Replacements in an antibody Fv modelled against a DUF982 protein

The starting design is an antibody Fv set against a DUF982 domain-containing protein from Phyllobacterium. Structures and outcomes here are all computed, and none has been measured.

Target: MRRLRFESVTVETRHVGRYRVIASVDAAADFLAHDWPTEKGPIHLRARIACLDALENALSADEAREAFIEAAKESGILIRDDR

Starting design: VH: QVQLVQSGAEVKKPGSSVKVSCKASGGTLSNKAIGWVRQAPGQGLEWVGSVLPILDKANYARKFQGRVTITADKSSNIAYMELTSLRFEDTAVYYCARGADREDDGWLDLVPPELGVWGQGTTVTVSS VL: QSALTQPPSASGSPGQSVTISCTGTYNNDIDFNYVSWYQQHAGKVPKLMIFEVNKRPSGVPDRFSGSKSGNTASLTVSGLQAEDEADYYCSSIDRGQRLGVFGGGTKLTVL

Computed backbone of the complex, before any changes:
Amino acid sequence: MRRLRFESVTVETRHVGRYRVIASVDAAADFLAHDWPTEKGPIHLRARIACLDALENALSADEAREAFIEAAKESGILIRDDR
Amino acid sequence: QVQLVQSGAEVKKPGSSVKVSCKASGGTLSNKAIGWVRQAPGQGLEWVGSVLPILDKANYARKFQGRVTITADKSSNIAYMELTSLRFEDTAVYYCARGADREDDGWLDLVPPELGVWGQGTTVTVSS
Amino acid sequence: QSALTQPPSASGSPGQSVTISCTGTYNNDIDFNYVSWYQQHAGKVPKLMIFEVNKRPSGVPDRFSGSKSGNTASLTVSGLQAEDEADYYCSSIDRGQRLGVFGGGTKLTVL
Repeated sequence: MRRLRFESVTVETRHVGRYRVIASVDAAADFLAHDWPTEKGPIHLRARIACLDALENALSADEAREAFIEAAKESGILIRDDR
Repeated sequence: QVQLVQSGAEVKKPGSSVKVSCKASGGTLSNKAIGWVRQAPGQGLEWVGSVLPILDKANYARKFQGRVTITADKSSNIAYMELTSLRFEDTAVYYCARGADREDDGWLDLVPPELGVWGQGTTVTVSS
Repeated sequence: QSALTQPPSASGSPGQSVTISCTGTYNNDIDFNYVSWYQQHAGKVPKLMIFEVNKRPSGVPDRFSGSKSGNTASLTVSGLQAEDEADYYCSSIDRGQRLGVFGGGTKLTVL
């Protein structure tokens, strides 16, 4: 069970009134790849790369978390950042 | 077993406000949406709004927008519905209700898909 | 006004089956994967009878069943008994308004 855990981030989804709670690099990578609700910008791509690098131990889980938050901000889907 | 206990009946004048409480026992309010549903005498069920306490988010039926505020106090396990500028047609029984327990799968719902646990109801009568 | 339409009344004799319909309109965002049904006896609080179209909560008899086809959901009460006389409401999620919606209700009379 390879989960680089981090403090949770809550984001909007394609379904109004449903929210996703992301608390690991693995979950972030999956959401970026399969469930992103809006247009994918350049910061989305950077977040995917950061998550892959963290899964290969080339980046920390917290650095991947920050990249995910920046992608969520770019797309206007960030609901909660637990810092 | 979760139970919802509501505050007592209220008689109010037109133009005033009412605040109904809903206390959960046997569980917490944390990640479960609390819905508010009303029923006027001889009428059907009508959705008022809901709150998801963990995100401090609420949503309201369009006809109540601007007159209703729904909140939750996670520390006391009490949800509240406040309705202002009361009219005669606001006379109804007001229910709080909670969605069913779900496995933690990293999802949160502001709108409960079903209402499995109901409070006993609070009668609000608007009379001049 | 309601995005869900139910017949105002239904009736049946003891031992028979009765089906109550719940139909959405073309112009709504009703999610028919999340249809629920509530029973309400006079002066009582509503009770959840069916959720997610066809699932029964613990303690609800299997003579209560649910189904859907297109934009219509149905509650079927088989082996009708006197205590089944009540008001029945369908409900679902309106994704456009980000809230639940109730049908207008059906008064079931047991003859």

Each chain is numbered sequentially. HC and LC mark the antibody's heavy and light chains, and residues without either label are the target's.

CDR-H3 runs alongside the target's Gly17 to Val21, with backbone-to-backbone hydrogen bonds from HC Gly106 to Val21, HC Leu108 to Tyr19 and HC Leu110 to Gly17. HC Asp109 forms a salt bridge with Arg18. In CDR-H2, HC Leu55 lies against Thr10, Tyr19, Ile79 and Arg80, while LC Arg98 in CDR-L3 rests on Val16. Each candidate is made from, and compared with, the incumbent, the best design so far.

The first candidate combines HC G106Q, W107E and D109T with LC R95W. HC Gly106 bonds to the Arg20 and Val21 backbone, HC Trp107 covers Thr13, Arg18 and Arg20, HC Asp109 pairs with Arg18, and LC Arg95 grazes Val16 and Arg18. Predicted affinity falls sharply. The model finds no reliable pose, so no single replacement can be blamed.

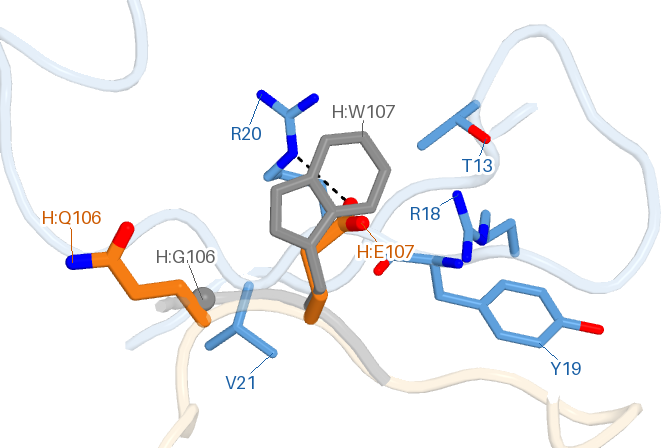
HC W107E and G106Q beside Thr13 and Arg18 to Val21, with old side chains gray, new ones orange and target residues blue. Throughout, dashed lines are the polar contacts of just the one model drawn; some don't hold up in repeat predictions, and the text doesn't count them.

HC D109G and L110Q replace the partner of Arg18 and the leucine lying on Gly17. Computed binding goes far down, again without a trustworthy pose. Losing a charge pair and a nonpolar side chain together, while glycine loosens the loop, may be too much for this segment.

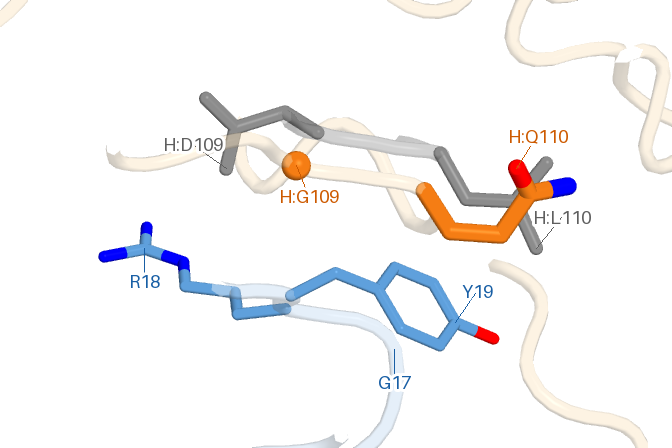
HC L110Q and D109G near Gly17, Arg18 and Tyr19.

LC N33D in CDR-L1 and LC L99G in CDR-L3 alter residues with no lasting target contact. The modelled interaction gets stronger, and this becomes the incumbent. LC Asp33 now rests on His15, LC Gly99 brushes Val16, and HC Val111 gains a backbone bond to Gly17, though some heavy-chain contacts loosen and HC Arg102 nears the like-charged Arg18. The Fv may settle better against the His15 loop, through either replacement or both.

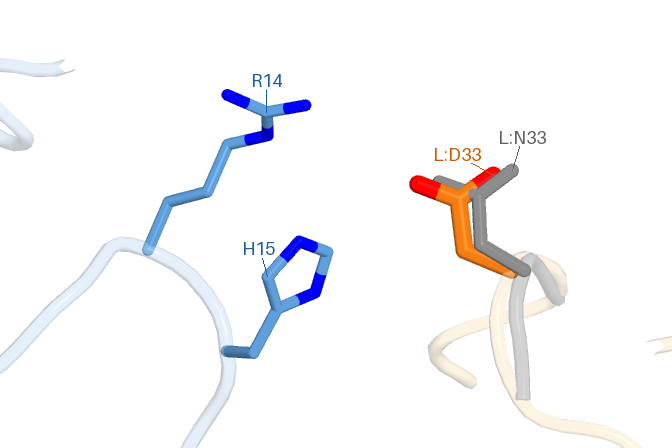
LC N33D near Arg14 and His15, with the earlier binder overlaid on the new pose.

Next come HC L55I, D105P and L108F with LC R98K. HC Leu55 touches Tyr19 and Arg80, HC Asp105 grazes Arg20, HC Leu108 touches Tyr19 and Val21, and LC Arg98 lies on Val16 and pairs with Glu12. The set is computed to be unfavorable. HC Phe108 keeps the backbone bond but no longer packs against Tyr19, LC Lys98 misses Glu12, and HC Ile54 loses its bond to the Arg80 backbone. These scattered losses plausibly add up.

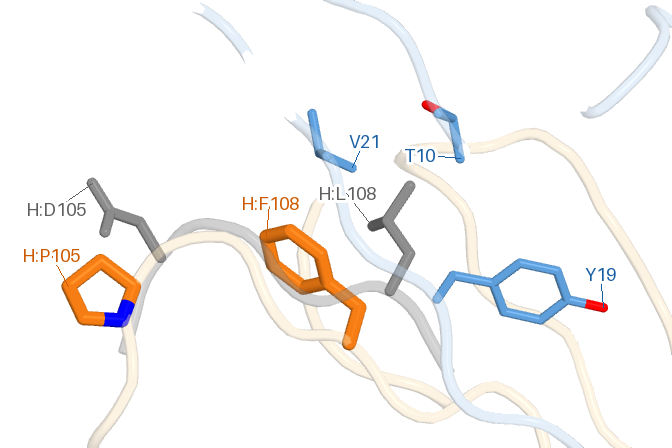
HC L108F and D105P with Thr10, Tyr19 and Val21.

HC W107I replaces the ring spread over Thr13 and Arg18 to Arg20, and LC I93V shortens a side chain on Val16. Predicted affinity rises, and both are carried forward. HC Ile107 touches only Arg18 and Arg20, LC Val93 stays on Val16, and HC Leu55 and HC Lys57 regain Ile79. Better seating of CDR-H2 may contribute, and the large ring appears dispensable.

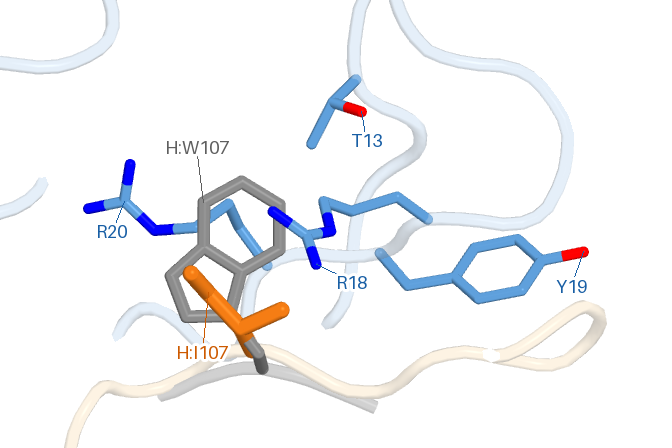
HC W107I beside Thr13, Arg18, Tyr19 and Arg20.

HC V111I enlarges a residue skimming Gly17, and LC Y34L removes a tyrosine that touches His15 and hydrogen-bonds to Arg18. Computed binding holds about level, so the incumbent stays. LC Leu34 reaches only His15, but HC Asp109 leans on Arg18 and LC Arg98 regains Glu12, perhaps compensating.

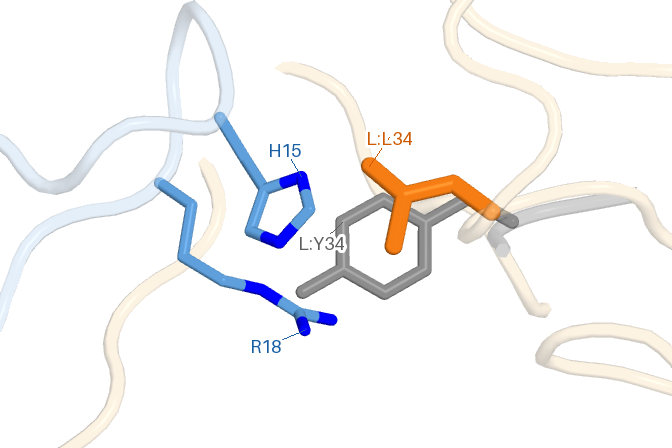
LC Y34L with His15 and Arg18.

HC V111I returns, now with HC P53A, HC A58T and LC Q97E. Apart from HC Val111 skimming Gly17, none of the old residues steadily meets the target. Computed binding goes up, and all four enter the incumbent. No new contact appears, so the interface does not explain the gain.

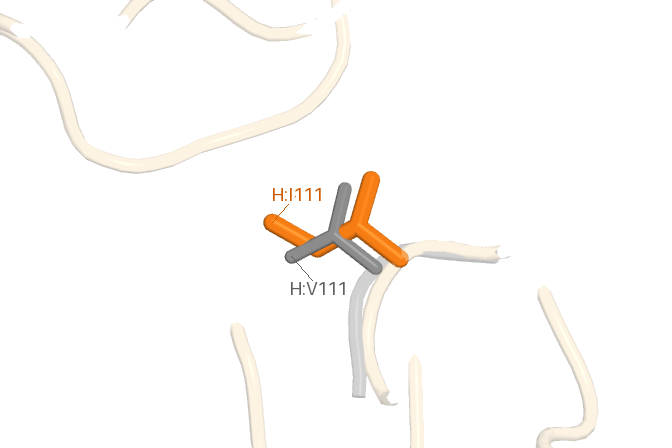
HC V111I, with no target residue near enough to draw.

HC G106D adds a side chain to the glycine bonded to Val21, while HC D109L removes the salt bridge to Arg18. Predicted affinity is essentially unchanged, and neither is kept. HC Asp106 pairs with Arg20 and retains the backbone bond, and HC Leu109 lies along Arg18. One salt bridge may be standing in for the other.

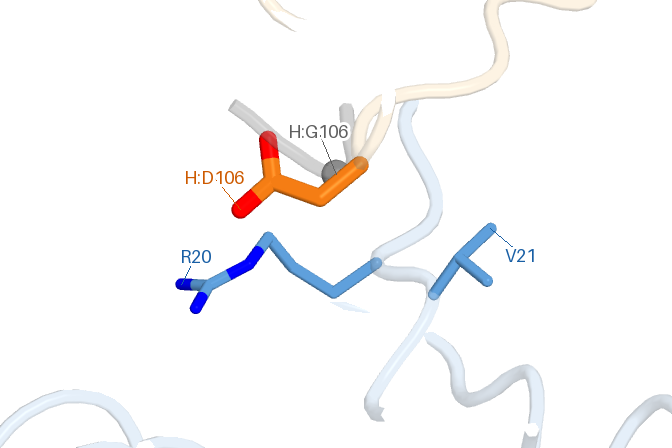
HC G106D beside Arg20 and Val21.

HC L55F enlarges the leucine on Thr10, Tyr19 and Ile79, and HC G106L enlarges the glycine opposite Val21. The modelled interaction gets weaker. HC Phe55 also reaches Arg80 and HC Leu106 packs against Val21, but HC Lys57 leaves Tyr19 and Ile79, and HC Leu108 leaves Val21. The added bulk seems to displace useful neighbours.

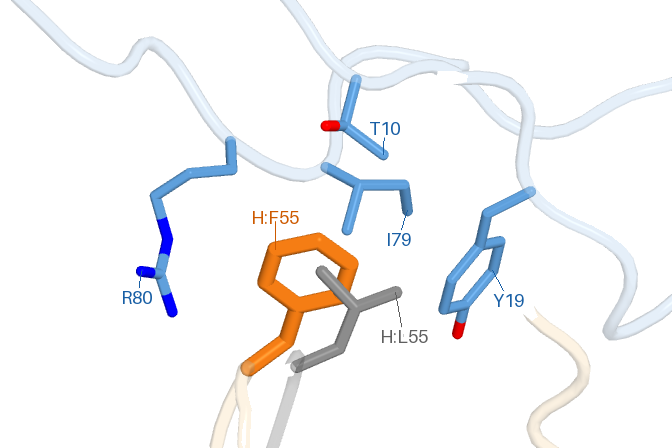
HC L55F among Thr10, Tyr19, Ile79 and Arg80.

LC E52M in CDR-L2 replaces a glutamate grazing Arg18, and LC R95K an arginine on Val16. Computed binding barely moves, and the incumbent stands. LC Met52 makes no steady contact, while LC Lys95 still covers Val16, probably because lysine offers a similar hydrocarbon stem.

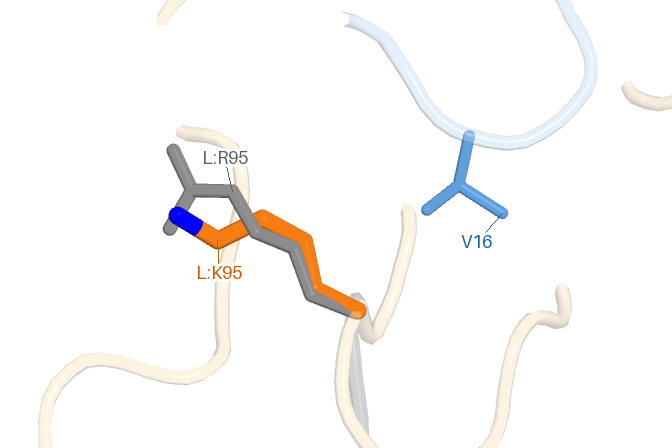
LC R95K next to Val16.

HC T58A reverts a residue that does not touch the target, and HC I107Y puts a ring where isoleucine meets Arg18. The pair is computed to be neutral and is set aside. HC Tyr107 spreads over Thr13, Arg18 and Arg20, but the broader coverage brings no evident advantage.

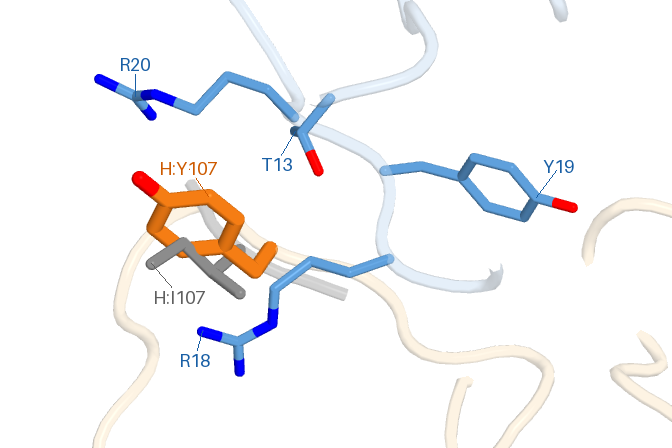
HC I107Y with Thr13, Arg18, Tyr19 and Arg20.

HC L110I reshapes the side chain on Gly17, and LC Y34F removes the hydroxyl from the tyrosine bonded to Arg18. Predicted affinity stays about the same, leaving the incumbent in place. HC Ile110 keeps the backbone bond and adds Tyr19, and LC Phe34 still covers His15 and Arg18. The hydroxyl looks expendable here.

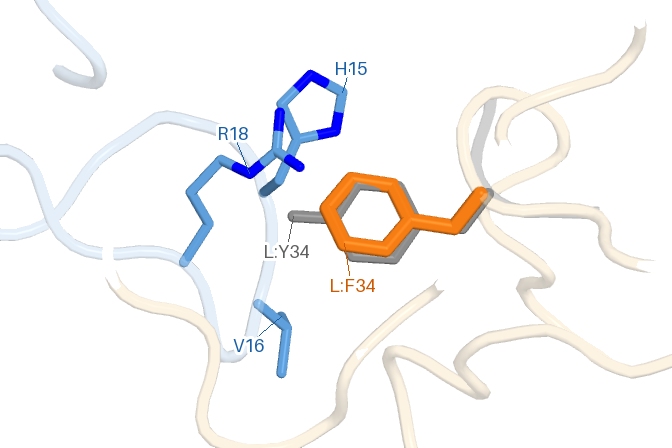
LC Y34F near His15, Val16 and Arg18.

HC L55R and LC Y34R place arginines at the leucine on Thr10, Tyr19 and Ile79 and the tyrosine on His15 and Arg18. Computed binding goes down. HC Arg55 hydrogen-bonds to Thr10 but gives up the nonpolar packing, and HC Ile54 loses Arg80. LC Arg34 bonds to the Val16 backbone yet sits near the like-charged Arg18. Lost packing and repulsion could both contribute.

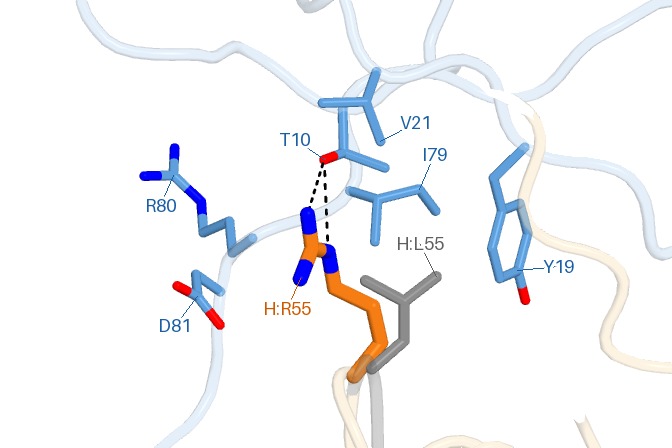
HC L55R amid Thr10, Tyr19, Val21 and Ile79 to Asp81.

Another candidate joins HC G106L and L110T with LC D33N and R98F, whose old residues meet Val21, Gly17, His15 and Val16 respectively. Predicted affinity falls. HC Leu106 packs against Val21, HC Thr110 adds a bond to Gly17, and LC Phe98 covers Val16 and Gly17. However, LC Asn33 and LC Asp31 let go of His15, and LC Val93 leaves Val16, suggesting a poorer hold on that loop.

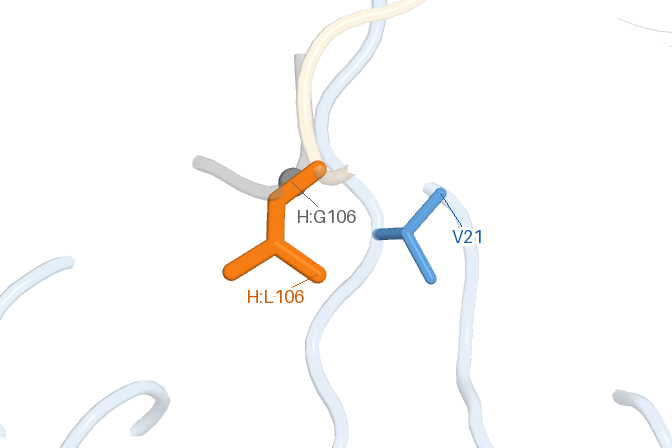
HC G106L beside Val21.

HC L55Y replaces the leucine on Thr10, Tyr19 and Ile79, and LC E52S the glutamate grazing Arg18. This pairing is computed to be unfavorable. LC Ser52 has no steady contact. HC Tyr55 keeps the packing, bonds to Thr10 and reaches Arg80, but HC Ile54 loses its backbone bond there. The site may suit leucine's particular shape.

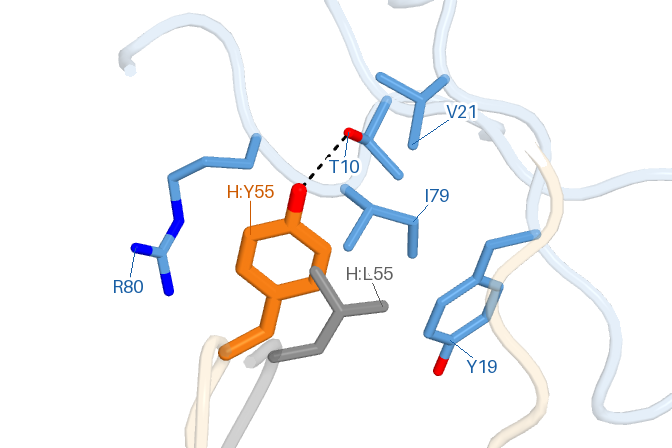
HC L55Y with Thr10, Tyr19, Val21, Ile79 and Arg80.

LC Y34R and E52Y change the tyrosine on His15 and Arg18 and the glutamate at the edge of Arg18. The modelled interaction is about as strong as before, and neither is adopted. LC Arg34 again bonds to the Val16 backbone near Arg18, and His15 contacts are lost, but LC Tyr52 now hydrogen-bonds to Arg18, possibly making up the difference.

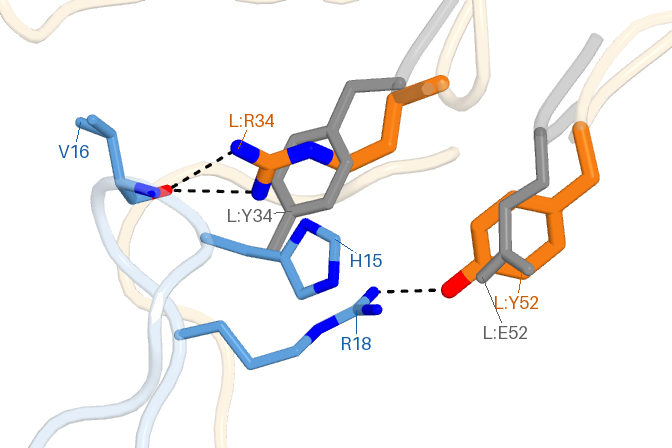
LC Y34R and E52Y around His15, Val16 and Arg18.

HC I54E replaces the residue bonded to the Arg80 backbone, and HC I107H the isoleucine on Arg18. Computed binding shows no clear change, so the incumbent remains. HC Glu54 adds a salt bridge to Arg80, and HC His107 touches Arg18 and Arg20. The new charge pair may do little more than repay the cost of shedding water.

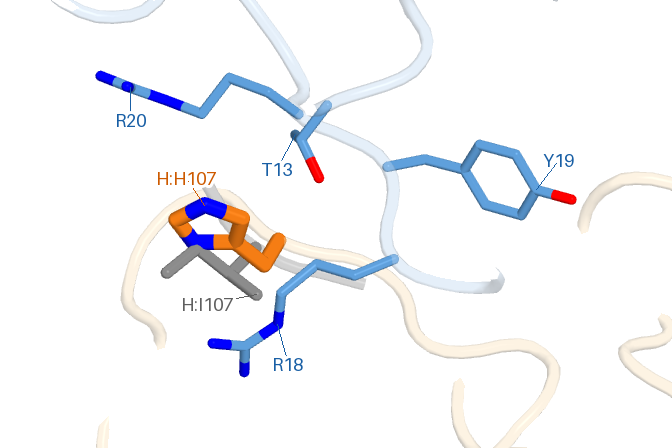
HC I107H near Thr13, Arg18, Tyr19 and Arg20.

The best design overall carries HC P53A, A58T, W107I and V111I with LC N33D, I93V, Q97E and L99G. Its predicted affinity is far above that of the start, and its interface is modelled with confidence.

Final design: VH: QVQLVQSGAEVKKPGSSVKVSCKASGGTLSNKAIGWVRQAPGQGLEWVGSVLAILDKTNYARKFQGRVTITADKSSNIAYMELTSLRFEDTAVYYCARGADREDDGILDLIPPELGVWGQGTTVTVSS VL: QSALTQPPSASGSPGQSVTISCTGTYNNDIDFDYVSWYQQHAGKVPKLMIFEVNKRPSGVPDRFSGSKSGNTASLTVSGLQAEDEADYYCSSVDRGERGGVFGGGTKLTVL

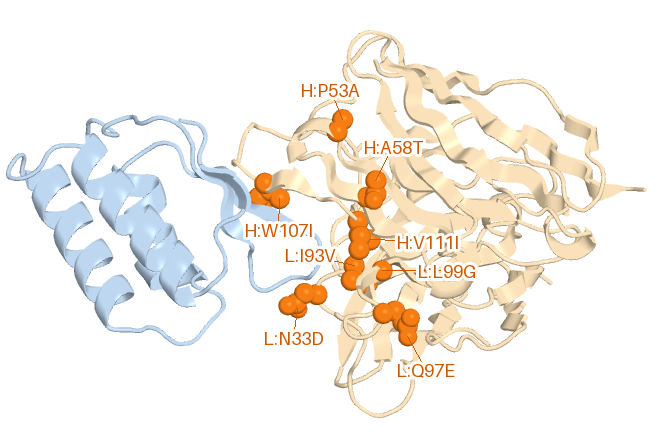
The whole final complex, with the target pale blue, the binder pale orange and the side chains that differ from the start as orange spheres.

The predictions favor a CDR-H3 that pairs its backbone with Gly17, Tyr19 and Val21, using glycine at HC 106, leucine at HC 108 and leucine or isoleucine at HC 110. They favor an acidic partner for the nearby arginines, either HC Asp109 for Arg18 or perhaps HC Asp106 for Arg20. Isoleucine suffices at HC 107, where tyrosine and histidine are also tolerated. The Thr10, Tyr19 and Ile79 patch appears to prefer leucine at HC 55, flanked by HC Lys57 and the bond from HC Ile54 to Arg80.

On the light chain, the predictions favor aspartates at LC 31 and 33 beside His15, with LC Val93 and the long stems of LC Arg95 and LC Arg98 around Val16. LC 34 is fairly permissive. Although these changes always came with others, the modelling argues against replacing HC Leu55 or LC Arg98, putting leucine at HC 106, making HC 110 polar, or removing the acid at HC 109 without supplying a substitute contact.